Scientist: A bulky tryptophan stands out at this site on the response regulator receiver protein from Spirosoma, and we have a 66-residue minibinder for it.

The target sequence is: MRQATNPLIYVVDDDPYHLELVNYIFRRYHAHCKLRCFNDGTDMLFHLTHQLDRQLPNLILLDWNMPVMAGNHVLELLRMDSQWQSIPVVVLSNSEVDKDRARSYHLGGRAFIAKAETLQELIDTIALILELWLA

The starting binder is: MREELIKEIKELIEKVKEKNEEYGEKFEILLEILKDGVKMGFSSKFITKFAEIIKEALEKMLEKLN

Folding the sequences together gives this model.
Amino acid sequence: MRQATNPLIYVVDDDPYHLELVNYIFRRYHAHCKLRCFNDGTDMLFHLTHQLDRQLPNLILLDWNMPVMAGNHVLELLRMDSQWQSIPVVVLSNSEVDKDRARSYHLGGRAFIAKAETLQELIDTIALILELWLA
Amino acid sequence: MREELIKEIKELIEKVKEKNEEYGEKFEILLEILKDGVKMGFSSKFITKFAEIIKEALEKMLEKLN
């Protein structure tokens, strides 16, 4: 059984190649999802505060290491707003540092997952994330 | 609004712009979001915390750029 016909997914990552791959995967394998890609946390926050999509995202895929607004700062802000704090956030990171994982969970992240190194791994990872966390 | 905190943020942004204009411009966008939040009626506690997070991120950025 599926939920709303157009779940909205935000993806925030400062690597444009990674965003291109994620966008490809959603168009090819998850076309029922509406995807918004942001190359930094600032632009995503602008989108949220100004309600440009007229709905909240159903899931945020958040890069941990970004300039200006890193993943920990984005998580801190998301948990401060009563409407935003219910949005599931899955953190993607090139780093497997235990301190970053623990900090992500402390700040309300639902999962902390290593970024895939191949397209097939990314396809599988996204499918799993959507199955587990897209509600 | 706490004008002294906003002035401090603006000063930090100028220091970041001297080292990296692109990052400084991103922080200016964050400041505009903060100002819009005040006009839209976000709570004083939220606005204060948001400003503190912006300042913390600026200070960390300046440490890395130096």

How do they meet?

Colleague: Every structure and binding change here comes from computation, not experiment. The binder's helix 2 runs past the target's Val68, Thr42 and His50, while helix 3 covers target Leu77, Met80 and that tryptophan, Trp84.

Scientist: How would p.Leu31Tyr/p.Phe50Trp change the binder's engagement with the target?

Colleague: It weakens predicted engagement. Leu31 in helix 2 has no steady contact, while Phe50 in helix 3 rests on target Leu77. The variant has no reliable pose. Tryptophan may be too large there, but either edit could be responsible.

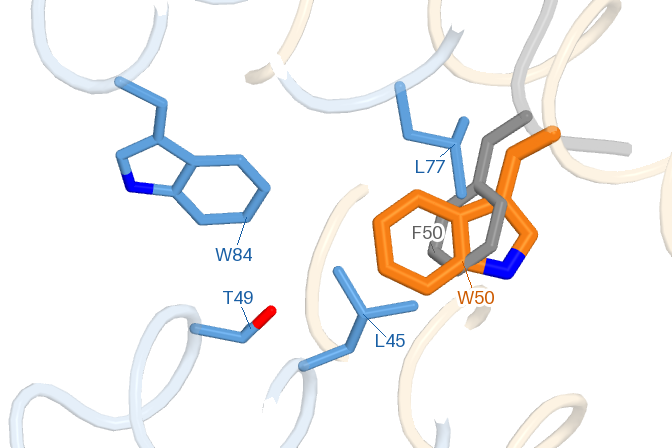
Binder edit p.Phe50Trp near target Leu45, Thr49, Leu77 and Trp84, with the old side chain gray, the new one orange and target residues blue. Each close-up shows one of several predicted models, with close polar atoms joined by dashes; the text follows the consensus of the predictions, so the two can differ.

Scientist: Is binding better after p.Leu30Trp/p.Asp36Lys/p.Phe42Glu/p.Ile53Leu, or not?

Colleague: Not. It's predicted to be far worse. In the starting design, Leu30 lies against target Thr42 and Met69, Asp36 hydrogen-bonds to target His50, and Ile53 nestles among target Met69, His73, Glu76 and Leu77. The binder's loop residue Phe42 only grazes target Asp81, where glutamate might be repelled. Without a dependable pose, the cause stays open.

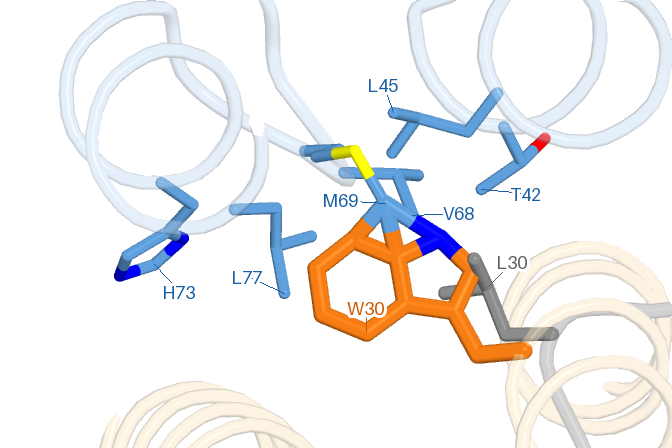
Binder edit p.Leu30Trp near target Thr42, Leu45, Val68 and Met69.

Scientist: Is binding gained or reduced with p.Phe46Leu/p.Ala57Asn?

Colleague: Gained, by a large predicted margin, so this becomes the current lead. Both edits are in helix 3. Binder Phe46 leans on target Met80 and Trp84, whereas the smaller leucine reaches target Leu77. Ala57 hardly meets the target, but asparagine hydrogen-bonds to its His73 and the backbone of its Val68. The amide plausibly anchors the helix, though the edits share the credit.

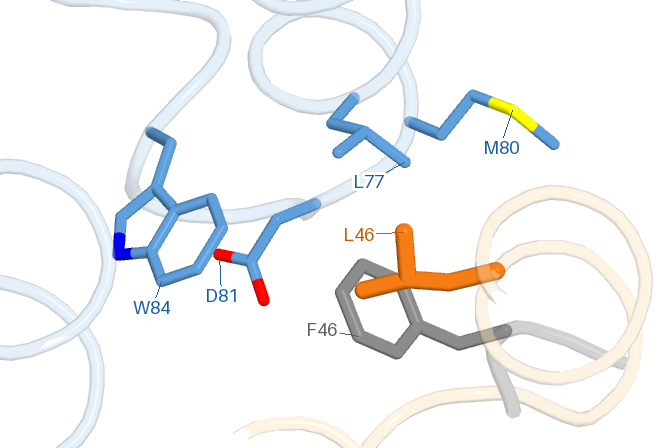
Binder edit p.Phe46Leu near target Leu77, Met80, Asp81 and Trp84.

Scientist: Does p.Tyr23Phe/p.Phe42Tyr/p.Leu46Asn/p.Asn57His compromise recognition of the target?

Colleague: Yes, predicted recognition suffers badly, and no clear pose emerges. In the current lead, Tyr23 of helix 2 covers target Pro67 and Val68, and binder Phe42 touches target Thr49 and Trp84. Those edits remove or add a hydroxyl. The others put a polar group beside target Leu77 and replace the hydrogen-bonding Asn57, either of which could be costly.

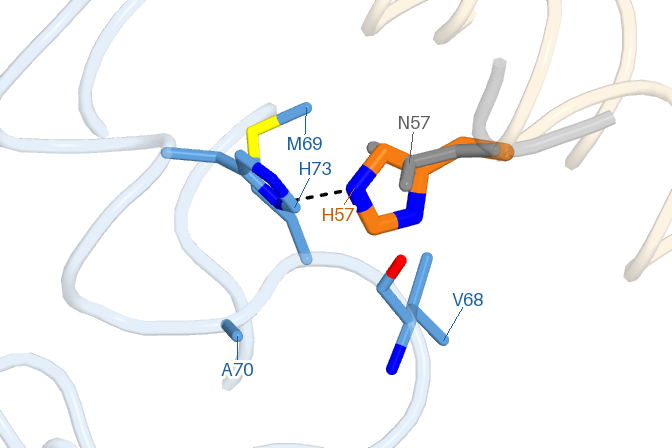
Binder edit p.Asn57His near target Val68, Met69, Ala70 and His73.

Scientist: Gain, loss or no change from p.Phe27Tyr/p.Ile53Arg?

Colleague: A large predicted loss. Phe27 in helix 2 sits on target Val68, and Ile53 on target Met69, His73 and Leu77. Adding a hydroxyl and a charge to these largely oily contacts may be unfavorable, but the variant's placement is too uncertain to tell.

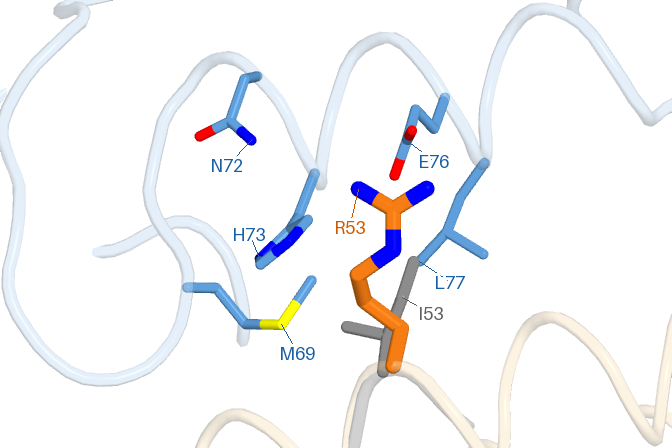
Binder edit p.Ile53Arg, overlaid on the earlier pose, near target Met69, His73, Glu76 and Leu77.

Scientist: What would p.Phe50Tyr alone do to engagement?

Colleague: It weakens it sharply in the prediction. The ring still meets target Leu77, and binder Lys49 even picks up target Glu76, so lost contacts don't explain it. I infer that this spot has little room for more than phenylalanine, or for a polar group, which also fits the tryptophan step.

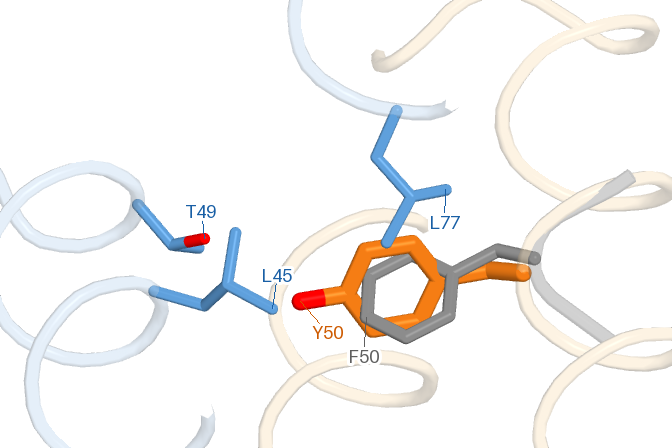
Binder edit p.Phe50Tyr near target Leu45, Thr49 and Leu77.

Scientist: Is binding any better after p.Lys26Leu/p.Leu30Arg?

Colleague: No, it's computed to be much worse, with no trustworthy pose. Lys26 in helix 2 lies along target Val68 and forms salt bridges with target Asp40 and Asp43, which leucine cannot do. Arginine meanwhile brings a charge to Leu30's place beside target Thr42 and Met69. Both could hurt.

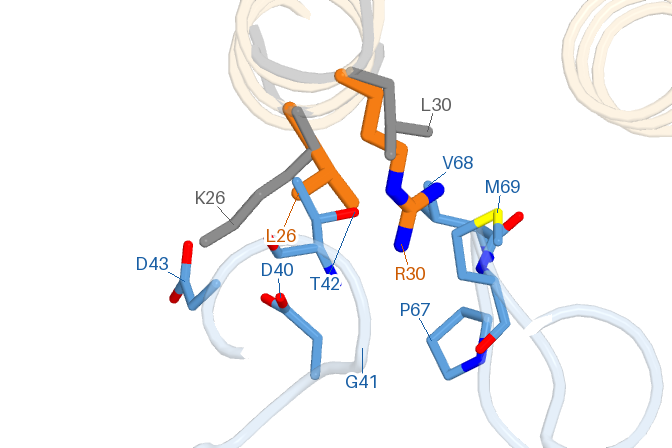
Binder edits p.Leu30Arg and p.Lys26Leu, overlaid on the earlier pose, near target Asp40, Thr42, Asp43, Val68 and Met69.

Scientist: With p.Ala51Ser, is binding gained or reduced?

Colleague: Gained, the prediction says, and the edit joins the current lead. Neither alanine nor serine at this helix 3 position makes steady contact with the target, so the contacts offer no explanation.

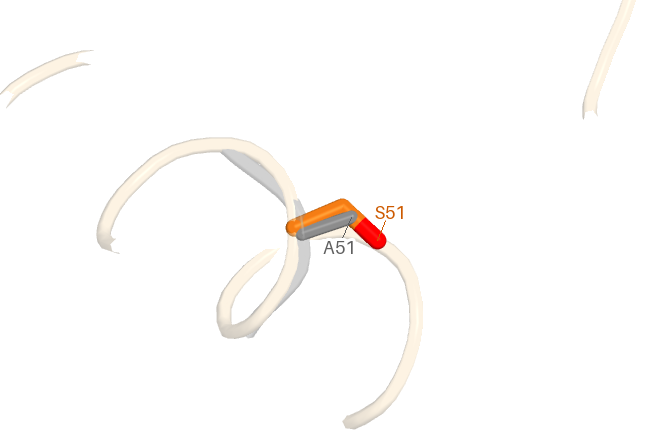
Binder edit p.Ala51Ser, with no target residue close enough to draw.

Scientist: Is recognition compromised by p.Leu46His/p.Lys49Ala/p.Asn57Asp/p.Met61Arg?

Colleague: Yes, severely, as modelled, and the binder has no convincing placement. Along helix 3, Leu46 meets target Leu77, Lys49 meets target Met80, and Met61 just brushes target Val68. Aspartate also lacks the amide hydrogens that Asn57 can donate to a backbone carbonyl. That is one suspect among several.

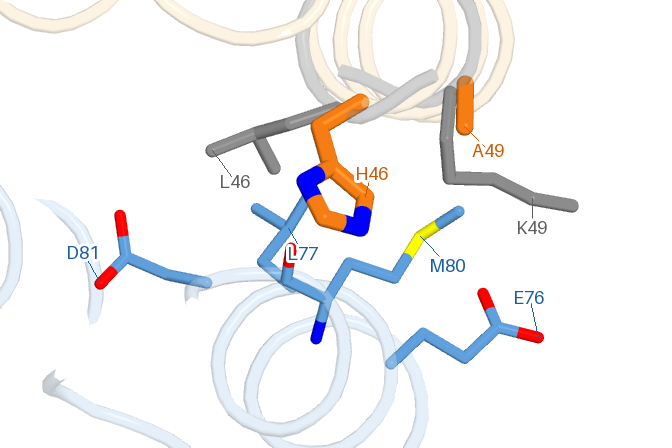
Binder edits p.Leu46His and p.Lys49Ala, overlaid on the earlier pose, near target Glu76, Leu77, Met80 and Asp81.

Scientist: Is p.Asp36Tyr/p.Ile53Tyr a gain, a loss or no change?

Colleague: A heavy predicted loss, again without a firm pose. Large rings replace Asp36, the partner of target His50, and Ile53, which fits against target Met69, His73 and Leu77. Crowding is plausible at either place.

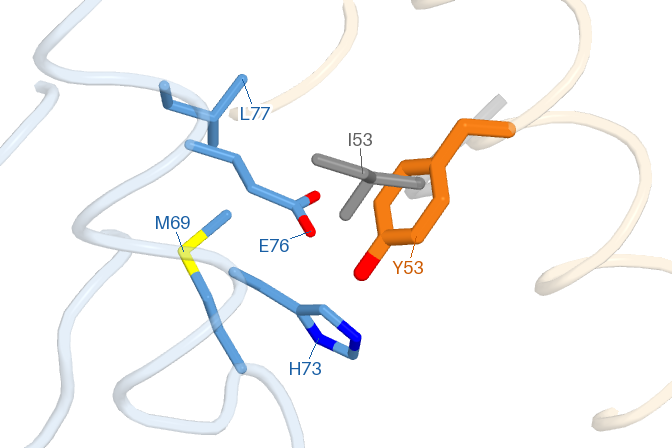
Binder edit p.Ile53Tyr near target Met69, His73, Glu76 and Leu77.

Scientist: How would engagement change with p.Lys26Leu/p.Phe42Leu?

Colleague: It's expected to weaken greatly, and the pose is unresolved. The binder gives up the charge facing target Asp40 and Asp43, plus the loop ring against target Thr49 and Trp84. Both steps containing p.Lys26Leu fare poorly, which points toward the salt bridges without isolating them.

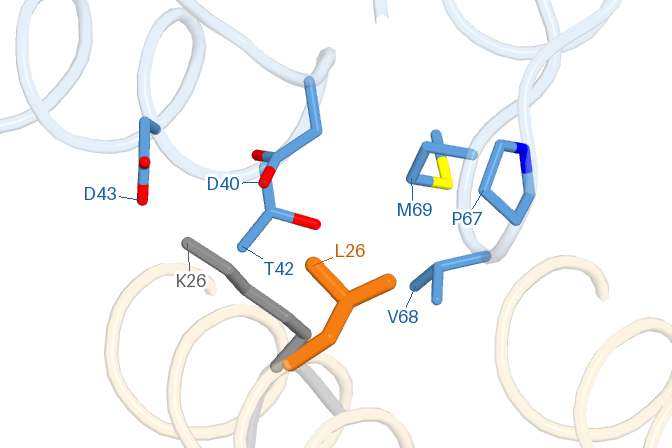
Binder edit p.Lys26Leu, overlaid on the earlier pose, near target Asp40, Asp43, Pro67 and Val68.

Scientist: Does binding get better after p.Leu30Met/p.Leu46Arg/p.Ile53Leu/p.Asn57His, or not?

Colleague: It comes out far worse in the prediction, with no settled pose. The edits at binder positions 30 and 53 keep oily side chains by target Met69 but alter their shape. Arginine puts a charge where Leu46 meets target Leu77, and histidine may not reproduce Asn57's hydrogen bonds. Their effects can't be separated.

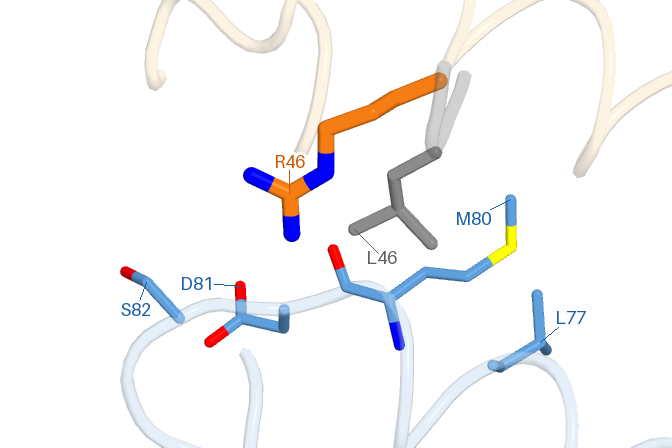
Binder edit p.Leu46Arg, overlaid on the earlier pose, near target Leu77, Met80 and Asp81.

Scientist: Do we gain or reduce binding with p.Gly37Leu/p.Lys45Glu/p.Leu46Met/p.Met61Ile?

Colleague: Predicted binding is greatly reduced. Yet Leu37 in helix 2 and Ile61 turn glancing contacts into packing on target Thr49 and Val68, respectively, and Met46 extends from target Leu77 to Met80 and Trp84. Against that, binder Ile33 loses target Thr42, and binder Phe42 loses target Thr49. Glu45 in helix 3 keeps lysine's contact with target Met80, but its reversed charge may suit this acidic neighborhood poorly.

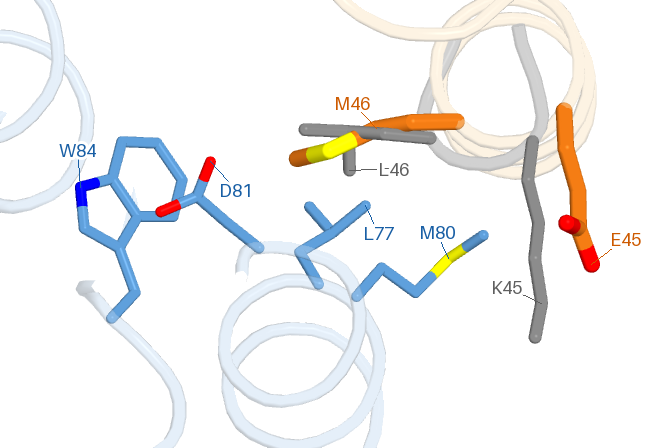
Binder edits p.Leu46Met and p.Lys45Glu near target Leu77, Met80, Asp81 and Trp84.

Scientist: Does p.Ile6Glu/p.Leu12Ile/p.Leu30Gln/p.Gly37Leu compromise recognition?

Colleague: No, predicted recognition improves, and these edits carry forward in the current lead. Positions 6 and 12 in helix 1 have no steady target contact before or after. Gln30 keeps leucine's packing on target Thr42 and Met69 and adds a hydrogen bond to that threonine. Leu37 reaches target Thr49, which glycine scarcely does.

Binder Phe42 trades target Thr49 for Asp81, while binder Leu46 and Lys49 pick up target Trp84 and Glu76, respectively. Glutamine's ability to both pack and hydrogen-bond may help, but no edit is isolated, and Leu37 also appears in the previous, poorer step.

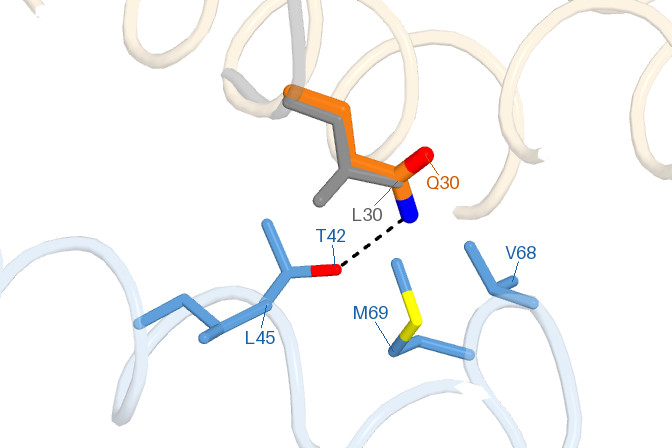
Binder edit p.Leu30Gln near target Thr42, Leu45, Val68 and Met69.

Scientist: Gain, loss or no change from p.Phe27Glu?

Colleague: Loss, and a large one in the model. Phenylalanine covers target Val68, while glutamate finds no steady partner. Binder Tyr23 also loses target Pro67 and Val68, and Gln30 loses target Met69. New contacts elsewhere don't compensate. The ring seems to support a whole nonpolar cluster on this target loop.

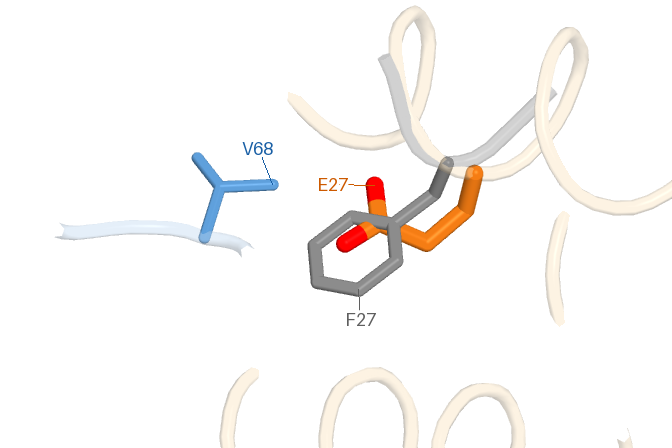
Binder edit p.Phe27Glu near target Val68.

Scientist: How would p.Lys26His/p.Lys49His affect engagement?

Colleague: Modelled engagement weakens. His26 still touches target Asp40 and Val68, but the salt bridges to target Asp40 and Asp43 vanish. His49 stays on target Glu76 and Met80, with a hydrogen bond replacing lysine's salt bridge to Glu76. Binder Leu46 also loses target Trp84. Histidine, shorter and mostly neutral, probably substitutes poorly for at least one lysine.

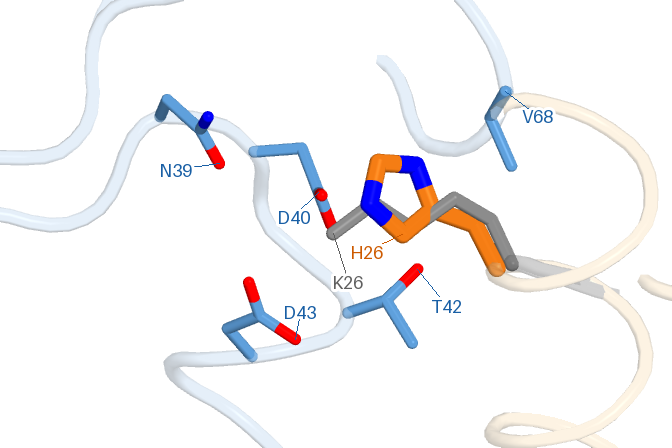
Binder edit p.Lys26His near target Asp40, Thr42, Asp43 and Val68.

Scientist: Is binding better after p.Ile29Val/p.Ile33Thr/p.Phe42Ile/p.Glu56Asp, or not?

Colleague: Not. It's predicted to be much worse. Every side chain shrinks. In helix 2, Ile29 rests on target Thr42, which valine only skims. Ile33 spans target Thr42, Leu45, Phe46 and Thr49, while threonine keeps just Thr42. The loop's Ile42 loses phenylalanine's hold on target Asp81 and Trp84, and Asp56 in helix 3 loses a faint touch on target His73. Binder Lys26's salt bridges go too, suggesting a broadly loosened interface.

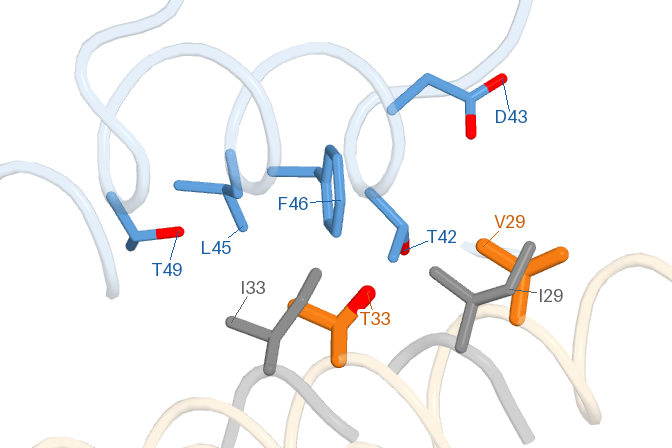
Binder edits p.Ile33Thr and p.Ile29Val near target Thr42, Asp43, Leu45, Phe46 and Thr49.

Scientist: Is binding gained or reduced with p.Asp36Thr/p.Lys49Val?

Colleague: Neither; it's predicted to be about the same, so the current lead stays. Thr36 preserves the hydrogen bond to target His50 and adds packing on target Thr49. Val49 still touches target Glu76 and Met80, without the salt bridge. Neither original charge looks essential, although the edits could offset each other.

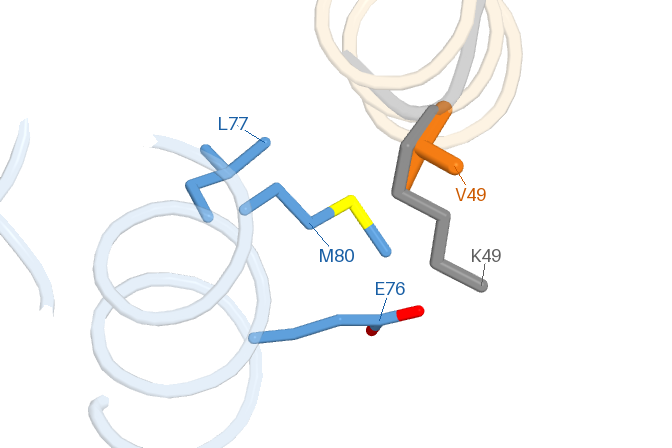
Binder edit p.Lys49Val near target Glu76, Leu77 and Met80.

Scientist: Which design is best overall?

Colleague: The one carrying p.Ile6Glu/p.Leu12Ile/p.Leu30Gln/p.Gly37Leu/p.Phe46Leu/p.Ala51Ser/p.Ala57Asn. Its predicted binding is far better than the starting design's, and its interface is modelled with confidence.

Its sequence is: MREELEKEIKEIIEKVKEKNEEYGEKFEIQLEILKDLVKMGFSSKLITKFSEIIKENLEKMLEKLN

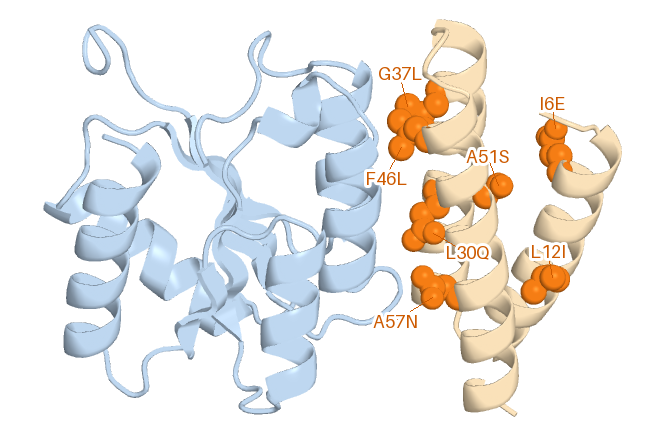
The final complex, with the target pale blue, the binder pale orange and side chains that differ from the start as orange spheres.

Scientist: So what does this target want from a binder?

Colleague: The predictions favor well-fitted nonpolar packing with a few polar anchors. Single edits give the clearest evidence at the interface: keep binder Phe27 on target Val68 and binder Phe50 on target Leu77, avoiding a negative charge at the first and a hydroxyl at the second.

Combined edits suggest the rest. The binder does well with aliphatic Ile33 over target Leu45 and Phe46, Leu46 and Ile53 around target Leu77, and aromatic Phe42 against target Trp84. For anchors, the predictions favor positive Lys26 facing target Asp40 and Asp43, and the amides of Gln30 at target Thr42 and Asn57 at target Val68 and His73. Binder positions 36 and 49 look more flexible. Avoid adding charges or bulky rings within the packed center, or trimming the side chains that fill it.